A Nanobody Against an S4-like RNA Binding Protein

The target is an S4-like RNA binding protein from Mycoplasmatota, or possibly one domain of it.

Target sequence: MELPIKTESIKISQVLKMCNIVETGGQSKMFLENNVVTINGKRTISKSSKARPGDFIWINDKEVIEIVEVY

Starting nanobody, numbered sequentially along the chain: EVQLVESGGGVVQPGGSLRLSCVASRIISNIKTMAWYRQTPGNQRDWLATIYANNNTLYADSVKGRFTVSRDNAKNTVYLQMNSLRPEDTALYYCRDLWRKYWGQGTLVTVSS

In silico complex, binder last:
């Protein structure tokens, strides 16, 4: 799945909300604790970790989110 | 398989309005993140607007304030309301399913006096 952003970066909690995986920041924290989420292969458990255009976010080694730049 | 069908294109005078529709049919029972693009001859497809799965929206600066993206999940349809149209908005308009990376066939918008 592609996720377009116009900013330099996006917090993983915002990625999860924009994809409608979670609705709240508390749900983001729980999701990251209970699921294997990586940003470019690094396991992420902090909801404030950032992804940038060109980064891949993997969820449980099954779903992939590609952060893409738009203008 | 998924099919995206755009409609609502046509010929309109400058300053006019059009509403484009994009219907997702067949296999997709619900739409997620969707986007609109346009293309002029000899150029790449330009991104215009995105509607995210959570209904947040993002617009290219060239169309912000003039174009509005929306959706009706019950109809698996995404809309592009285009106001204050200009001759430079003349293009083939595409919708795209960003989850599965599908493109529609396009609908032509011509803005001329």
């Amino acid at each position: 799945m592609e996720l377009p952003i116009k900013t330099e970066s996006i917090k993983i909690s915002q990625v999860l909300k924009m994809c409608n995986i979670v609705e709240t920041g508390g749900q983001s924290k729980m999701f990251l604790e209970n699921n294997v989420v990586t940003i470019n292969g690094k396991r992420t458990i902090s909801k404030s970790s950032k992804a940038r255009p060109g980064d891949f976010i993997w969820i449980n080694d099954k779903e992939v989110i590609e952060i893409v730049e738009v203008y | 398989e998924v099919q995206l069908v755009e409609s609502g294109g046509g010929v309109v005078q400058p300053g006019g309005s059009l509403r484009l529709s994009c219907v997702a049919s067949r296999i997709i029972s619900n739409i997620k993140t969707m986007a609109w693009y346009r293309q002029t001859p000899g150029n790449q497809r330009d991104w215009l607007a995105t509607i995210y799965a959570n209904n947040n929206t993002l617009y290219a600066d060239s169309v912000k304030g003039r174009f509005t993206v929306s959706r009706d999940n019950a109809k698996n349809t995404v809309y592009l309301q285009m106001n204050s149209l200009r001759p430079e908005d003349t293009a083939l308009y595409y919708c795209r399913d960003l989850w599965r990376k599908y493109w529609g066939q396009g609908t032509l918008v011509t803005v001329s006096s």

All structures and statements about binding here come from computed predictions, not from measurements.

The first variant replaces T with F at position 33, in the nanobody's CDR1. Predicted binding is much weaker than for the starting design, which remains the template, or best design so far. T33 only grazes the target's M1 and E2, and with F the model cannot place the nanobody reliably. A rigid aromatic ring is probably too large for the space.

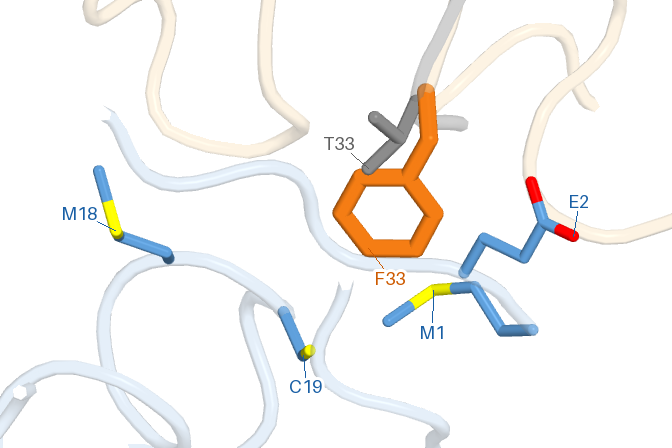
T to F at position 33, with the old side chain gray, the new one orange and the target's M1, E2, C19 and M18 blue. Throughout, dashed lines are the polar contacts of just the one model drawn; some don't hold up in repeat predictions, and the text doesn't count them.

Replacing A with V at position 53, in CDR2, is computed to be highly unfavorable. A53 forms a backbone-to-backbone hydrogen bond with the target's M18 and rests against its C19, whereas the variant has no dependable binding geometry. Backbone pairing requires a close approach, which the branched valine may obstruct.

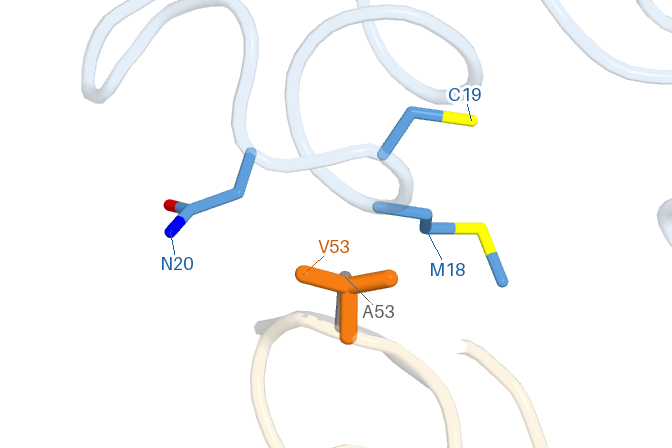
A to V at position 53, near the target's M18, C19 and N20.

With T to V at position 50, also in CDR2, predicted affinity increases. Both side chains lie against the target's P4. Valine has nearly the shape of threonine but carries a methyl in place of the hydroxyl, so it plausibly suits the nonpolar proline ring better. This variant becomes the template.

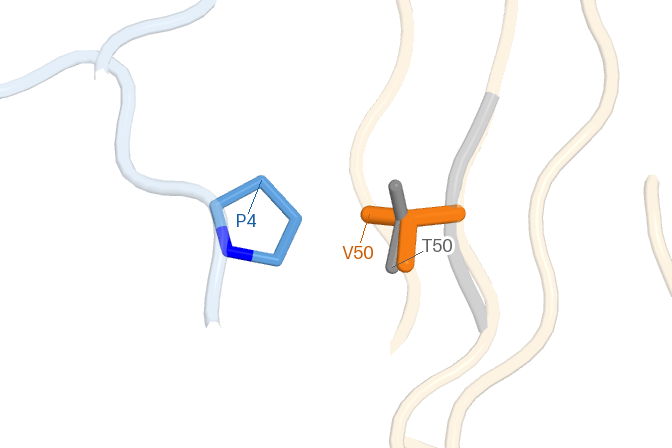
T to V at position 50, beside the target's P4.

Y to M at position 52 makes the nanobody far less likely to bind, by the model. In the template this CDR2 tyrosine contacts the target's L3, P4 and M18 and hydrogen bonds to the backbone of P4. The methionine variant yields no trustworthy complex. Although hydrophobic, methionine lacks both the flat ring and the hydroxyl, and either loss could matter.

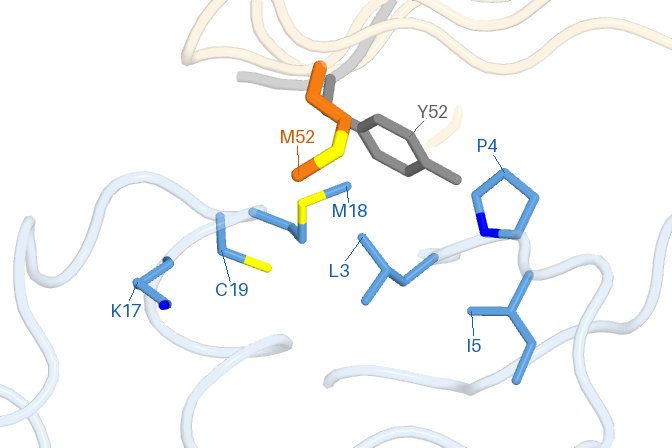
Y to M at position 52, overlaid on the earlier design's pose, with the target's L3, P4, I5, K17, M18 and C19.

In CDR3, the replacement of R with Y at position 96 weakens predicted binding. R96 forms a salt bridge with the target's E2, which the neutral tyrosine only brushes. Loss of the charge pair is the likely cost, and the template keeps its arginine.

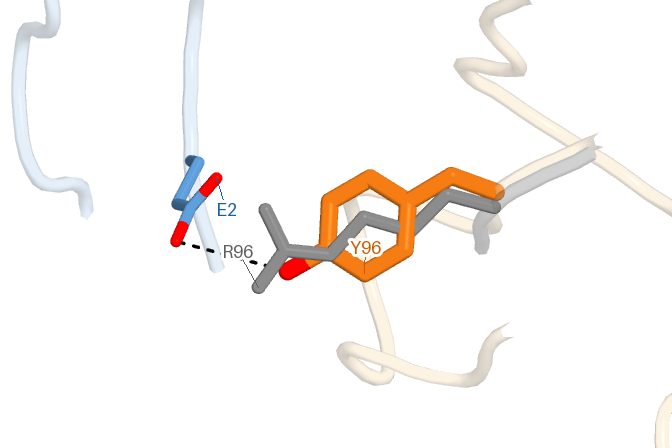
R to Y at position 96, with the target's E2.

Predicted affinity is essentially unchanged by K to Y at position 101, also in CDR3. The lysine lies along the target's E2 and forms salt bridges with E2 and E66. Tyrosine gives these up, but touches M1 and E2 and hydrogen bonds to the M1 backbone. The new contacts may offset the old, or the position may contribute little. The template keeps K101.

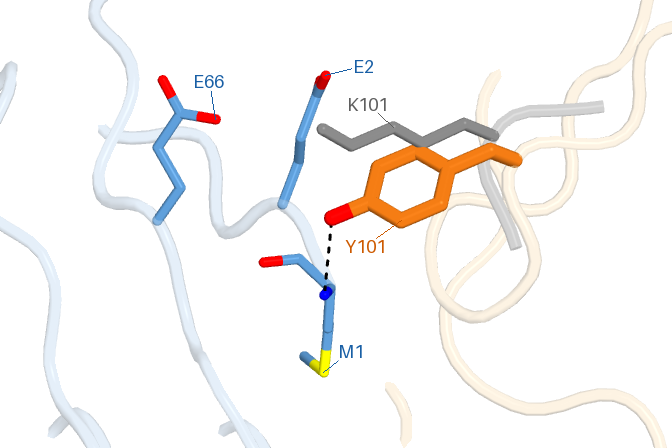
K to Y at position 101, with the target's M1, E2 and E66.

At position 33, T to I is computed to be favorable. Where threonine hardly reaches the target's M1 and E2, isoleucine settles against M1 and L3. Taken with the phenylalanine result, this suggests a hydrophobic space that accepts a modest aliphatic extension but not a ring. I33 joins V50 in the template.

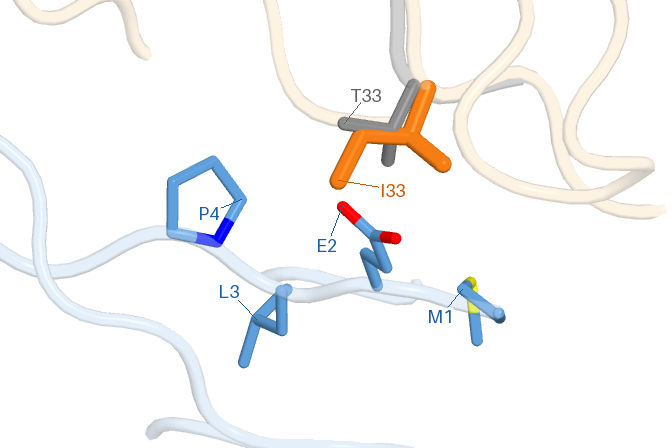
T to I at position 33, among the target's M1, E2, L3 and P4.

Replacing K with L at position 101 leaves predicted binding about the same, and the template is unchanged. Leucine keeps the contact with the target's E2 and loses the salt bridge to E66. Since neither uncharged replacement carries a clear penalty, that bridge appears dispensable. A modelled ion pair need not add much, because its charges can also be satisfied by water.

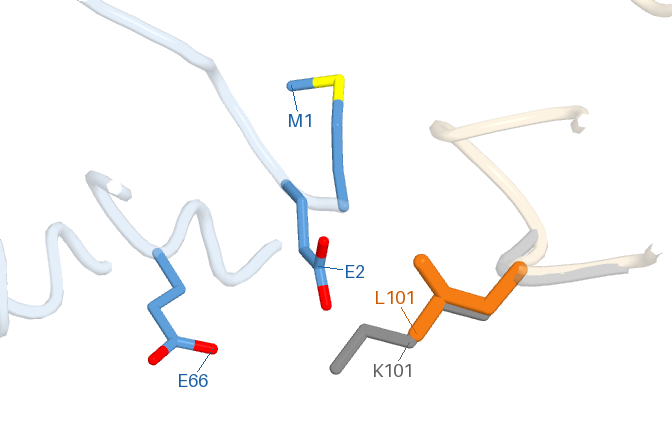
K to L at position 101, with the target's M1, E2 and E66.

N to R at position 54, in CDR2, sharply decreases predicted affinity. N54 fits against the target's K17 and M18, with a hydrogen bond to the K17 backbone and a backbone-to-backbone bond with M18. With arginine, the placement of the nanobody becomes uncertain. The long side chain may be unable to reproduce this short-range bonding, and it would bring positive charge near K17.

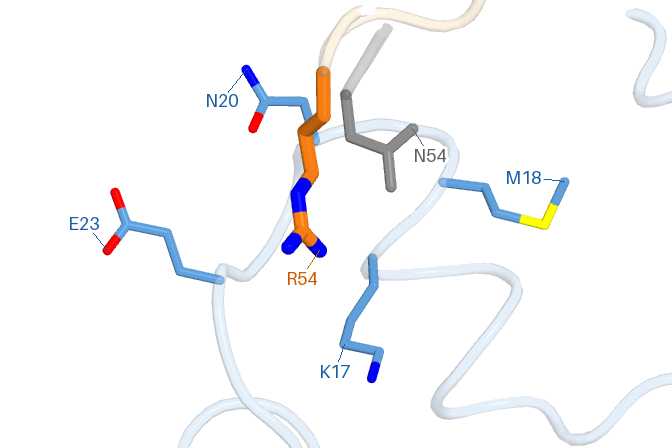
N to R at position 54, near the target's K17, M18, N20 and E23.

The variant with L to R at position 58 is much less likely to bind, by the model. L58, in CDR2, rests on the target's I5 and K6, and its replacement leaves no convincing arrangement of the two chains. Arginine probably makes a poor substitute for this nonpolar contact, especially beside the positively charged K6.

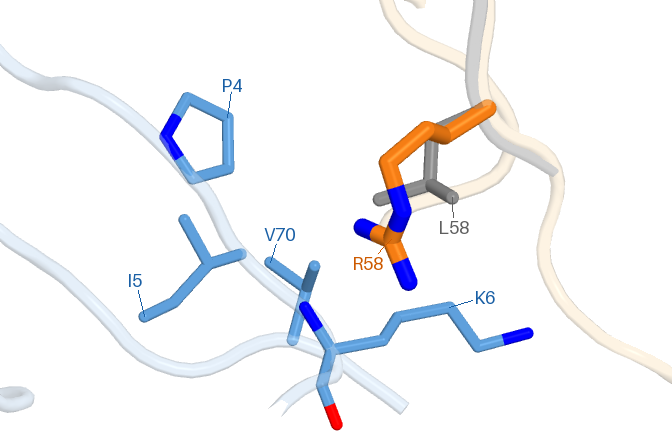
L to R at position 58, superimposed on the earlier design's pose, with the target's P4, I5, K6 and V70.

For L to E at position 58, predicted binding is far weaker. Glutamate still touches the target's K6 but forms no salt bridge with it, and the contact with I5 disappears. The nanobody's K64 also comes close to K6, putting like charges together. Charges of both signs thus fare badly at position 58, which points to the hydrophobic character of leucine as the useful property. The template keeps L58.

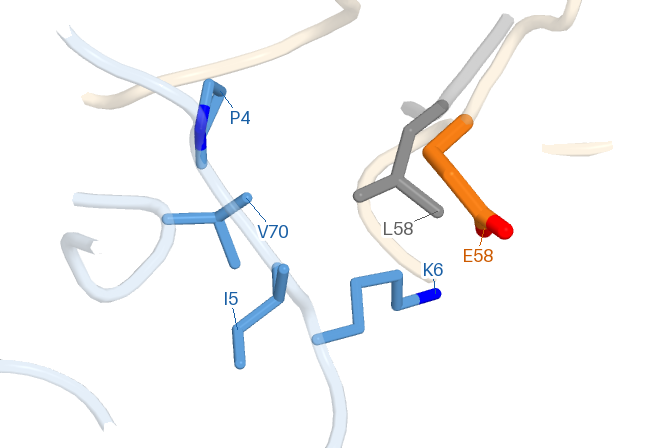
L to E at position 58, with the target's P4, I5, K6 and V70.

Y to W at position 52 is computed to be strongly unfavorable. The tyrosine's contacts with the target's L3, P4 and M18 give way to a complex that the model cannot define reliably. Aromatic character alone is evidently insufficient. Tryptophan is wider and, like methionine, has no hydroxyl to offer the P4 backbone, so the site seems to need tyrosine's particular shape and bonding.

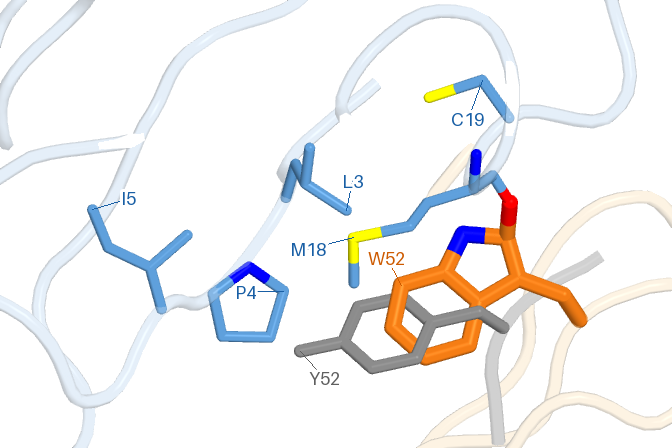
Y to W at position 52, among the target's L3, P4, I5, M18 and C19.

In CDR3, W to Y at position 99 has little effect on predicted affinity. Either ring lies against the target's M1, and tyrosine adds a hydrogen bond to E63. That bond brings no net gain, perhaps because it only replaces bonds to water or compensates for the smaller ring. W99 stays in the template.

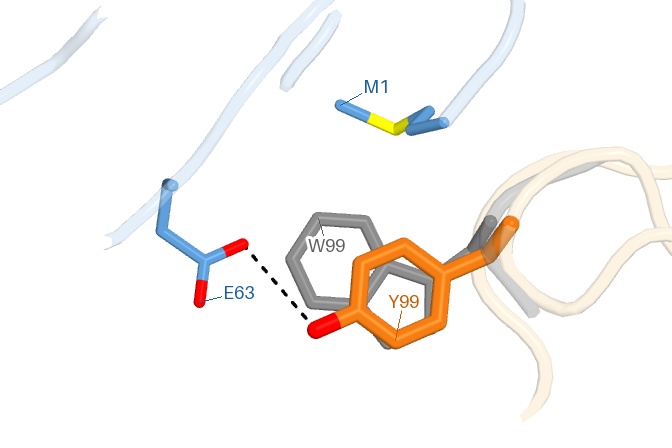
W to Y at position 99, with the target's M1 and E63.

Predicted affinity decreases with L to Y at the neighboring position 98. Leucine touches the target's E2 and P4, and its backbone hydrogen bonds to that of E2. Tyrosine keeps the backbone bond and the P4 contact, reaches V68 and hydrogen bonds to the backbone of V70.

Changes elsewhere may outweigh these additions. The nanobody's I33 gains contact with the target's P4, but N54 loses its backbone bond to M18, L58 leaves I5, K101 loses its bridge to E66, and K64 approaches the like-charged K6. The larger ring seems to shift the whole nanobody, and the replacement is not kept.

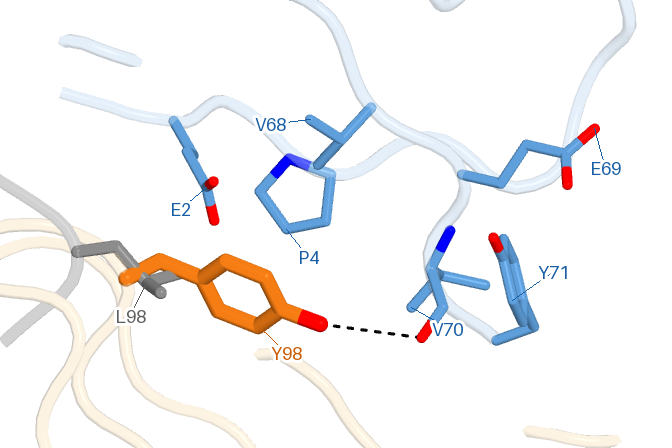
L to Y at position 98, with the target's E2, P4, V68, E69, V70 and Y71.

I to L at position 31, in CDR1, is computed to be roughly neutral. Neither residue makes lasting contact with the target, so exchanging these similar side chains has little to act on. The template retains I31.

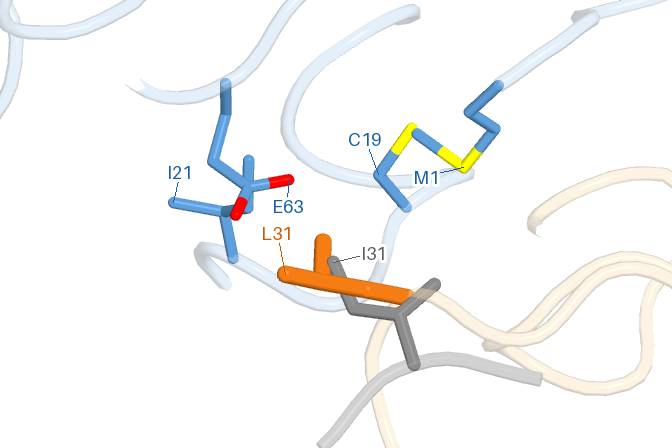
I to L at position 31, shown with the target's M1, C19, I21 and E63.

With N to D at position 56, in CDR2, predicted binding is stronger. In the current template the asparagine has no persistent contact with the target, and aspartate only skims the target's Q14 and M18. These slight contacts do not explain the gain. Longer-range attraction to a target lysine such as K17 is possible, but no salt bridge appears. D56 enters the template alongside I33 and V50.

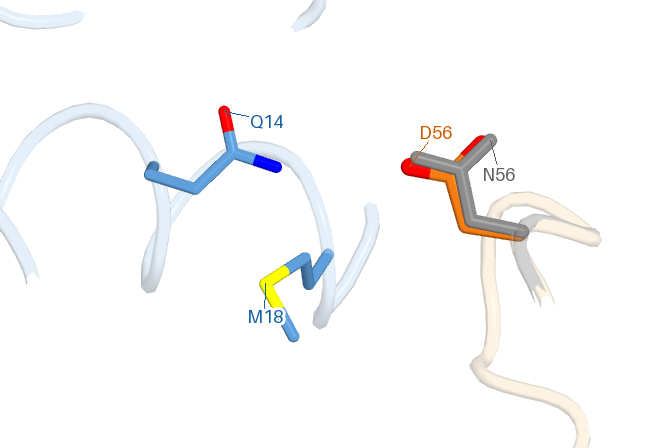
N to D at position 56, near the target's Q14 and M18.

Replacing L with D at position 98 causes a large decrease in predicted affinity. The backbone bond to the target's E2 survives, but the contact with P4 is lost and the new carboxylate sits near the negative charge of E2. Repulsion and lost hydrophobic contact probably both contribute, and a new salt bridge from the nanobody's K101 to E2 does not make up for them. The template keeps L98.

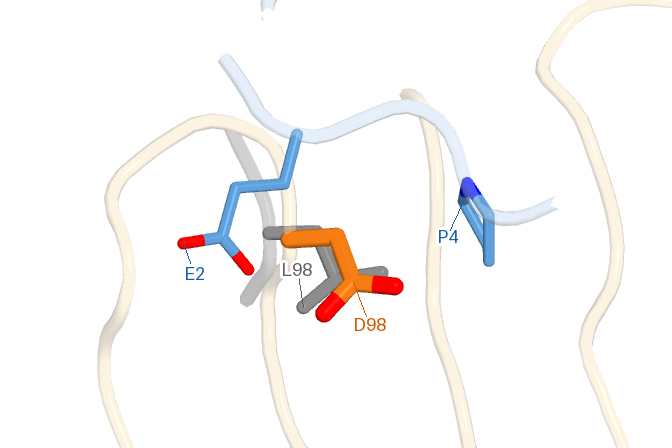
L to D at position 98, beside the target's E2 and P4.

The best design overall carries T to I at position 33, T to V at position 50 and N to D at position 56. Its interface is modelled with confidence, and its predicted binding is much stronger than that of the starting nanobody.

Final sequence: EVQLVESGGGVVQPGGSLRLSCVASRIISNIKIMAWYRQTPGNQRDWLAVIYANNDTLYADSVKGRFTVSRDNAKNTVYLQMNSLRPEDTALYYCRDLWRKYWGQGTLVTVSS

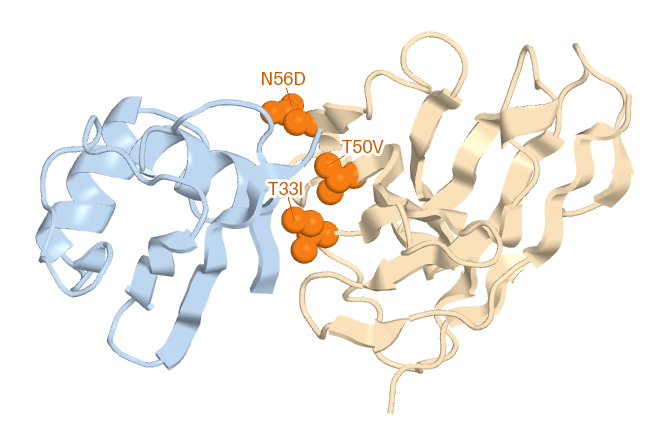
The final complex, with the target pale blue, the nanobody pale orange and the side chains that differ from the start as orange spheres.

The predictions favor a binder that covers the target's N-terminal strand with closely fitted hydrophobic side chains: I33 against M1 and L3, V50 and L98 against P4, and L58 against I5 and K6 in the adjoining loop. They favor Y52 for spanning L3 and M18 while bonding to the P4 backbone, and the small A53 and polar N54 for meeting the target's helix at K17 to C19. R96 supplies a useful positive partner for E2, and aspartate is preferred to asparagine at position 56 for reasons that remain unclear.

The binder's W47, Y59 and D61 also engage the target around K6, with W47 reaching V70 and Y71, but their importance is untested. Positions 31, 99 and 101 tolerate the replacements tried. The predictions argue against large rings at 33 and 98, added bulk at 53 and 54, loss of the tyrosine at 52 or the positive charge at 96, either charge at 58, and an acidic side chain at 98 next to the target's E2.